# Reshaping a nanobody against a sigma-70 subunit

Our target was RNA polymerase subunit sigma-70 from Sphingobacteriaceae, one of the proteins that direct bacterial RNA polymerase to promoters. The site was largely helical, with leucines, a short loop and several charged side chains.

The target sequence: MEESIFIKQINDCKGLILKLIGLYAYSINDRNDLYQEILLNAWKGINSFKGNSKFSTWLYKVALNTILTYNRNYKKPISYHSAMEDLIIPVAPQSETREDVQRLHQAIRKLDETDRVIVTLHLEGYENPEISDILGISANYVGVKLFRIKNQLQTFLTQL

The starting nanobody: QVQLQESGGGLVQAGGSLRLSCTASGRTSSLKVTGWFRQAPGKDREFVAAIYPSEDYTDNAGSVKGRFTISRDNAKNTVYLQMNSLKPEDTAVYYCAANPNEFIYHPEFIEYWGQGTQVTVSS

Predicted complex (target, then binder):
């Protein structure tokens, strides 16, 4: 595949990739490092993409594996308060109050690393079969996780 | 820093049963999912079953649903694959797989693999 075609296809997916990075990265430098690592891993693995799924689905798989591996290997637990305030969080639809969106995003960050991705894809409008294909878990397990995540978020929101 | 070791493979007649074991060693507390793949000659590795111990949840590929059961012995840090009603189509090398995230169906992203154990089902 030509590099220019690859870069164009990546740019079409950049928005969601950056949102996913923002759930785990604590600084702008870490976010840039993660994005570059995702590009490298996708370029190295492009020959494994056979076109049986959307390019975006394959790329989100690569991105998520890169982000979660990075988060485990390079965790940087700054102060609890500081780390939560430094991250850029996706904004919910305008029908919600800004305070409610901020509280929800804070609650999402308390979730286990995989659960943050599941709920973020759900909130972006992906259906369980689509989340299943991206994450490499069963659609039924996505349903089980989402039910448990909703309960955990309710608990976290009562503490915020 | 996790090592996986499979055992329990062998030769069995169609309709028979085998029980595979996968014992993990090293930093096993980091694992979120353990499962089984298989690879028949000339084919890609394919997903068989997975277990998520913290969620008390298991999943099986459609081709083995109802015949294979995955289970875990927490005390032995071992995952089992009970294979019943075996068919010649089940002949493959069976690989244990484990990941520190919950992603199991995408073999290219799996972090830890065993060396494999041969299962041969004769007619």

We began with the binder's CDR3 lying across target Leu64, Leu68 and the loop at Gly136, while CDR2 faced target Tyr141. Numbering ran sequentially along each chain, without an antibody scheme. Every structure and binding outcome here came from computation, and none was measured. Each mutant was compared with the baseline, the best design up to that point.

## 1. F109Y

The first change, F109Y in CDR3, was predicted to be advantageous. Phenylalanine had rested against target Lys61, Val62 and Asn65. Tyrosine instead lay among Leu64, Asn65, Leu68 and Leu135 and hydrogen-bonded to the Ile134 backbone, while its own backbone bonded to Arg72. The hydroxyl plausibly anchored the ring among the leucines. This mutant became the baseline.

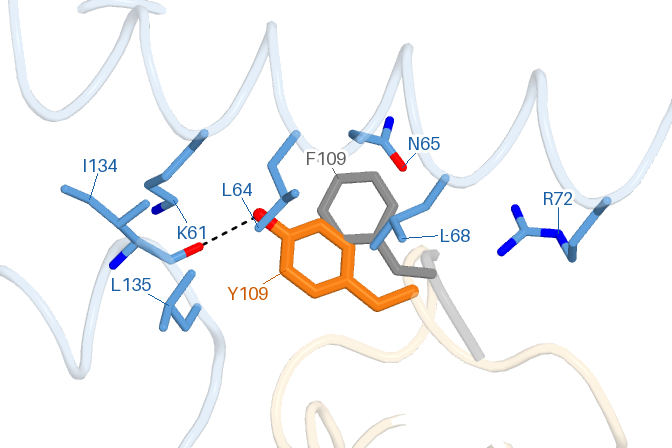
F109Y near target Leu64, Asn65, Leu68, Ile134 and Leu135 (blue), with the old side chain (gray) overlaid on the pose of the new (orange). These views use one predicted model apiece and draw its polar contacts as dashes; only those that persist from model to model count as bonds in the text.

## 2. N101S

With N101S in CDR3, the nanobody was expected to be a much weaker binder. Asparagine had only grazed target Leu68 and Thr114, and serine only grazed Arg72. However, binder Phe103 and Tyr109 both lost contact with target Leu64, suggesting that asparagine helped shape the loop. Asn101 stayed.

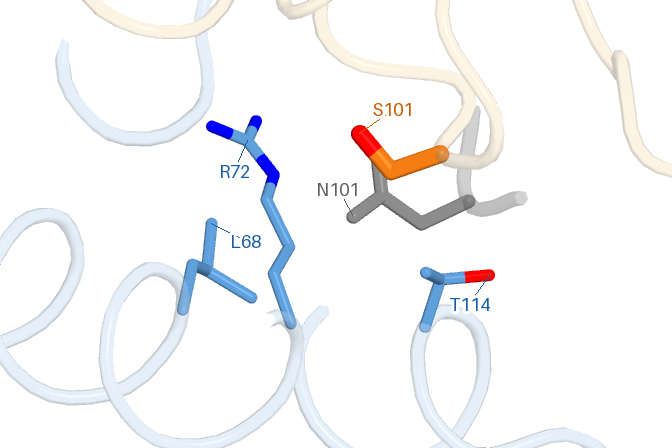
N101S with target Leu68, Arg72 and Thr114.

## 3. Y105L

Y105L in CDR3 was predicted to be tolerated, without benefit. Like tyrosine, leucine touched target Gly136, Ile137 and Ser138 and made a backbone-to-backbone hydrogen bond with Gly136, so the ring seemed dispensable. Binder Glu55 lost contacts with target Tyr141, Lys145 and Arg148 at no apparent net cost. The baseline stood.

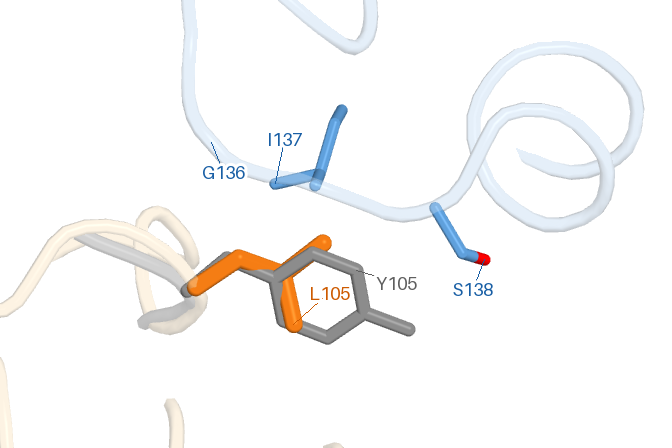
Y105L beside target Gly136, Ile137 and Ser138.

## 4. Y57D

In CDR2, Y57D was predicted to be damaging. Tyrosine had leaned on target Tyr141 and hydrogen-bonded to Asn140. Aspartate traded both for a salt bridge to Arg148, and binder Glu55 shed the same contacts as in the previous mutant. The new charge pair apparently could not replace the lost packing, and the change was dropped.

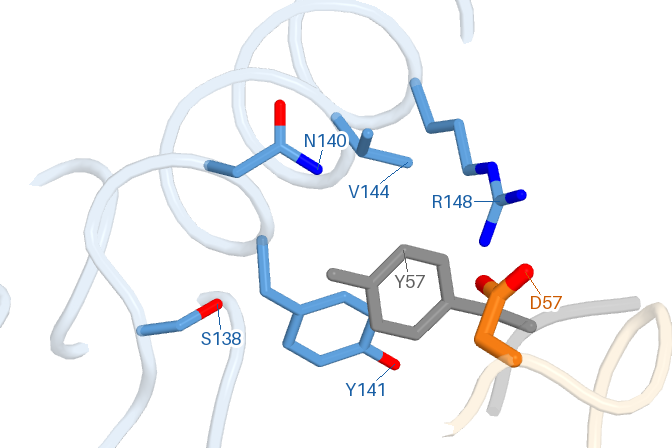
Y57D with target Asn140, Tyr141, Val144 and Arg148.

## 5. Y57H and Y109P

Together, Y57H and Y109P were predicted to be severely damaging. The tyrosines had engaged target Tyr141 and the leucine patch, respectively, but this mutant could not be placed reliably, leaving no new contacts to compare. Proline might have distorted CDR3, though neither change could be blamed alone. Neither was kept.

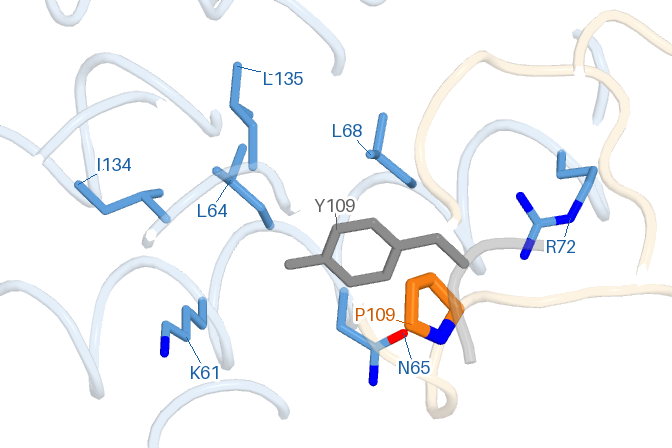
Y109P with target Leu64, Asn65, Leu68, Ile134 and Leu135.

## 6. Y105R

The Y105R mutant was expected to be a stronger binder. Arginine kept the backbone bond and packing at target Gly136 but released Ile137 and Ser138. Binder Tyr52 now touched Ile137 and bonded to the Ser138 backbone, and binder Ser54 bonded to target Arg148, while binder Glu55 again lost its contacts. The benefit may therefore have come indirectly, through CDR2. Arg105 joined the baseline.

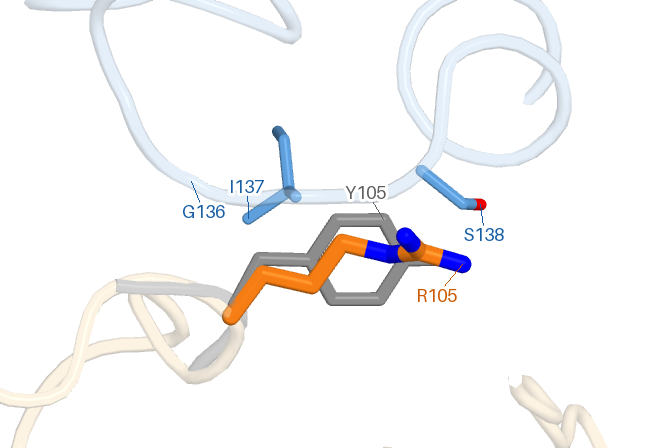
Y105R beside target Gly136, Ile137 and Ser138.

## 7. S54R and Y57I

The paired CDR2 changes S54R and Y57I were predicted to be advantageous. Serine had hydrogen-bonded to target Tyr141 and Arg148, whereas arginine lay against Arg148, despite the positive charges there and on Lys145. Isoleucine gave up tyrosine's contact with target Asn140 and its bond to the Tyr141 backbone, but nestled against Tyr141 and Val144. Binder Phe103 also gained contact with target Leu68.

Better packing may have outweighed charge repulsion, but the credit could not be divided. Both changes were carried forward.

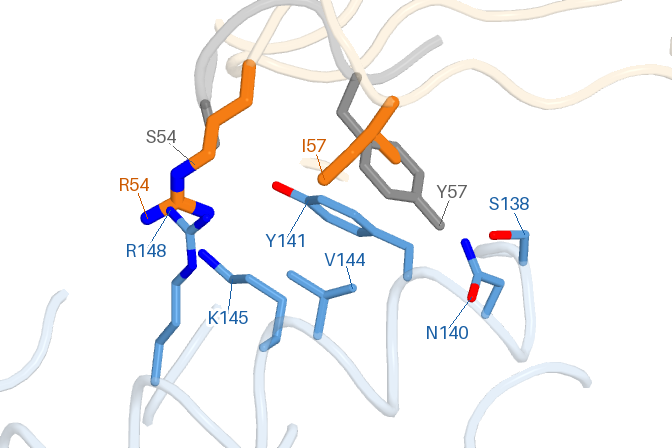
S54R and Y57I with target Asn140, Tyr141, Val144, Lys145 and Arg148.

## 8. H106Y

Back in CDR3, H106Y was predicted to be neutral. Histidine had touched target Gly136 and bonded to the Asp133 backbone. Tyrosine did both, and added packing against Lys61 and Asp133 and another bond to Asp133. The contacts did not explain why these extras brought no gain. His106 remained.

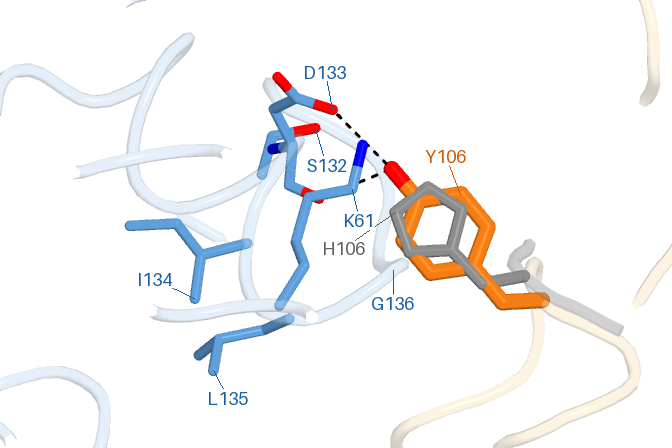
H106Y near target Lys61, Asp133 and Gly136.

## 9. Y109D

A far weaker binder was expected from Y109D. Tyrosine had covered target Leu64, Asn65, Leu68 and Leu135 and bonded to the Ile134 backbone. With aspartate, no trustworthy arrangement of the complex emerged. A short, charged side chain probably suited this greasy patch poorly, and Tyr109 was retained.

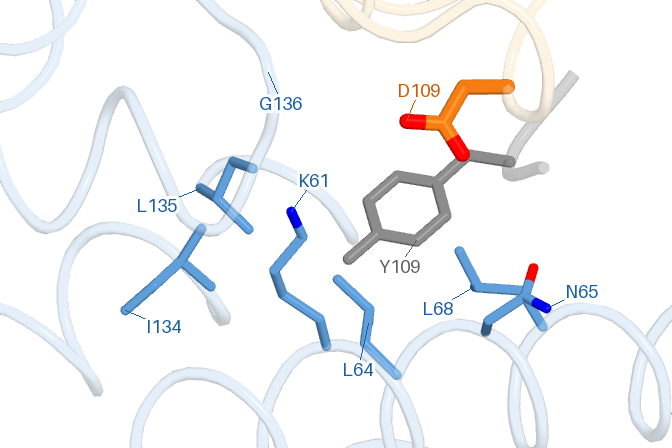
Y109D with target Leu64, Asn65, Leu68, Ile134 and Leu135.

## 10. I110V

I110V in CDR3 was predicted to be highly damaging. Neither side chain touched the target consistently, and a new hydrogen bond from binder Glu102 to target Thr114 offered no explanation. Perhaps isoleucine supported the loop from within the nanobody. The baseline was unchanged.

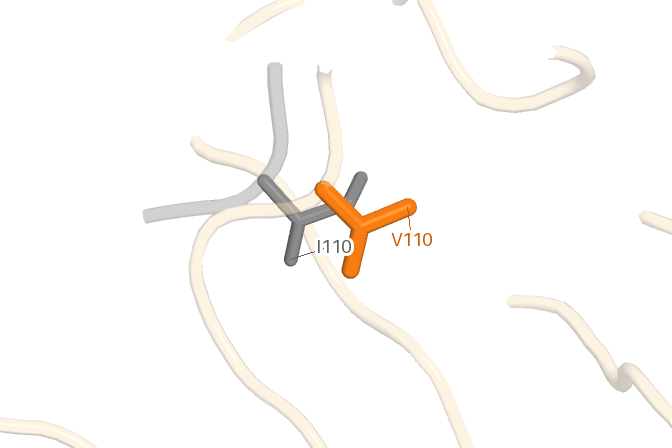
I110V, with no target residue near enough to draw.

## 11. Y52W

Y52W in CDR2 gave what was expected to be a much weaker binder. Tryptophan still touched target Ile137 and Tyr141 but lacked tyrosine's hydrogen bond to the Ser138 backbone. Binder Glu102 also exchanged its bond to target Tyr141 for one to Thr114. The larger ring, with no hydroxyl, seemingly upset these polar contacts, and it was not kept.

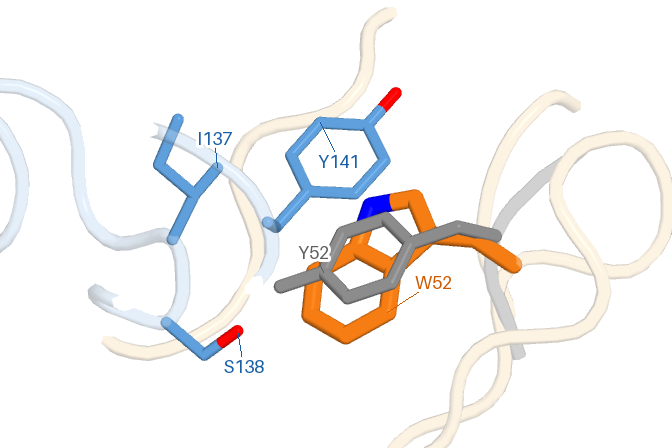
Y52W against target Ile137, Ser138 and Tyr141.

## 12. E102N

The CDR3 change E102N was predicted to be tolerated. Glutamate had formed a salt bridge with target Lys145 while sitting near the negative Asp115. Asparagine kept the packing against Thr114 and Tyr141 and the bond to Tyr141, and its backbone bonded to Thr114. Losing an attraction and a repulsion together may have evened out. With no gain, Glu102 stayed.

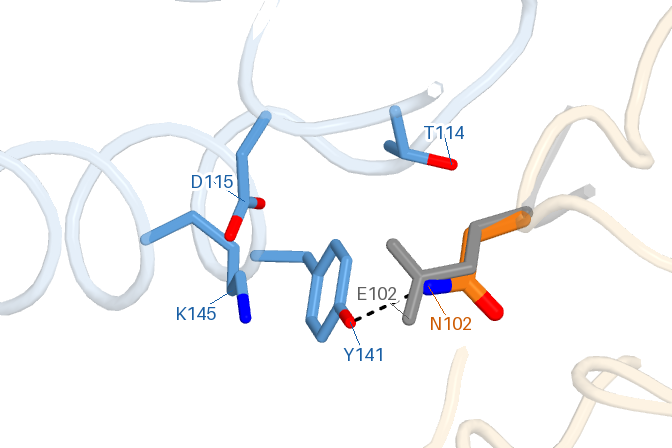
E102N among target Thr114, Asp115, Tyr141 and Lys145.

## 13. F103I

For F103I in CDR3, the predicted effect was severely damaging. Phenylalanine had spanned target Leu64, Leu68, Thr114, Val117 and Leu135, while isoleucine reached only Thr114, Leu135 and Gly136. Binder Glu102 also lost its bond to target Tyr141. Being hydrophobic was apparently insufficient without the ring's reach, and Phe103 remained.

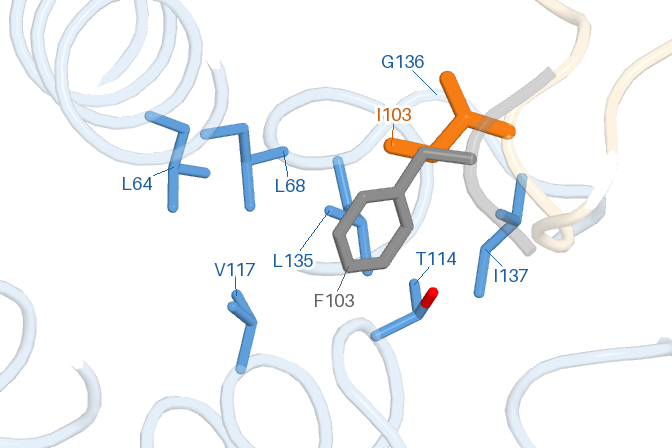
F103I with target Leu64, Leu68, Thr114, Val117 and Leu135.

## 14. Y52L

The Y52L mutant was expected to be a weaker binder. Leucine held on to target Tyr141 but lost Ile137 and the bond to the Ser138 backbone. Binder Ile57, Asp59 and Phe103 lost packing too. Both replacements for Tyr52 had thus removed the same hydrogen bond, which suggested that it mattered. The change was dropped.

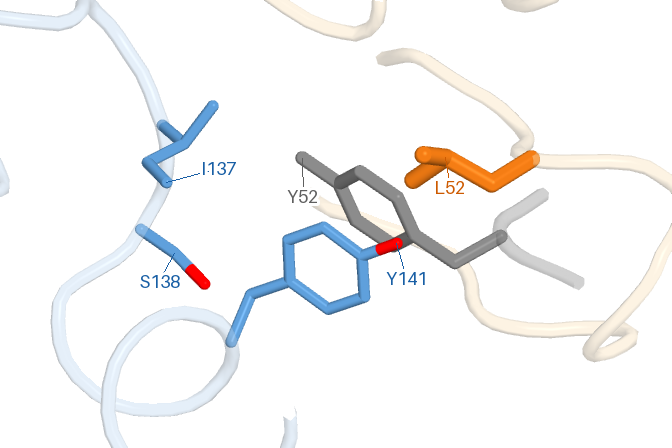
Y52L near target Ile137, Ser138 and Tyr141.

## 15. F103G and Y109F

Combining F103G with Y109F was predicted to be damaging. Glycine merely brushed target Leu135, Gly136 and Ile137, leaving the ring's broad hydrophobic contacts unmade. Phe109, unable to bond to the target's Ile134 backbone, returned to Lys61, Val62 and Asn65, and the nanobody shifted on the target. Both anchors seemed to have loosened, though their effects could not be separated. Neither change was kept.

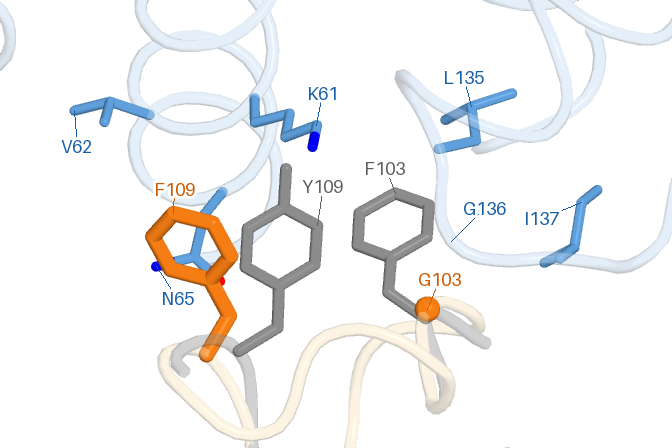
F103G and Y109F, with the old binder overlaid on the new pose, near target Lys61, Val62, Asn65, Leu135, Gly136 and Ile137.

## What the predictions favored

The best design was mutant 7, carrying S54R, Y57I, Y105R and F109Y. It was expected to be a far stronger binder than the starting nanobody, and its interface was modelled with confidence.

Its sequence: QVQLQESGGGLVQAGGSLRLSCTASGRTSSLKVTGWFRQAPGKDREFVAAIYPREDITDNAGSVKGRFTISRDNAKNTVYLQMNSLKPEDTAVYYCAANPNEFIRHPEYIEYWGQGTQVTVSS

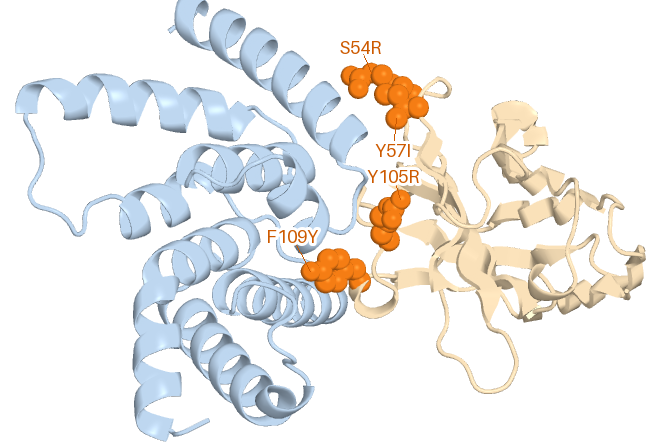
The final complex, with the target pale blue, the binder pale orange and the side chains that differ from the start as orange spheres.

So what did this target want? The predictions favored two aromatic binder residues on its leucine patch: Phe103 for reach, and Tyr109 for packing plus a hydrogen bond to the target backbone. They also favored binder Tyr52, which combined packing with a similar bond at target Ser138.

Binder positions 104 and 105 held target Gly136 through their backbones, with arginine the best side chain tried at 105. Near target Tyr141, Val144 and Arg148, binder Arg54 and the hydrophobic Ile57 were favored as a pair. There was room for asparagine at binder position 102 and tyrosine at 106.

The predictions argued against aspartate at 57 or 109, giving up the ring at 103, and replacing Tyr52 with tryptophan or leucine. They also favored leaving binder Asn101 and Ile110 alone, even though these hardly met the target.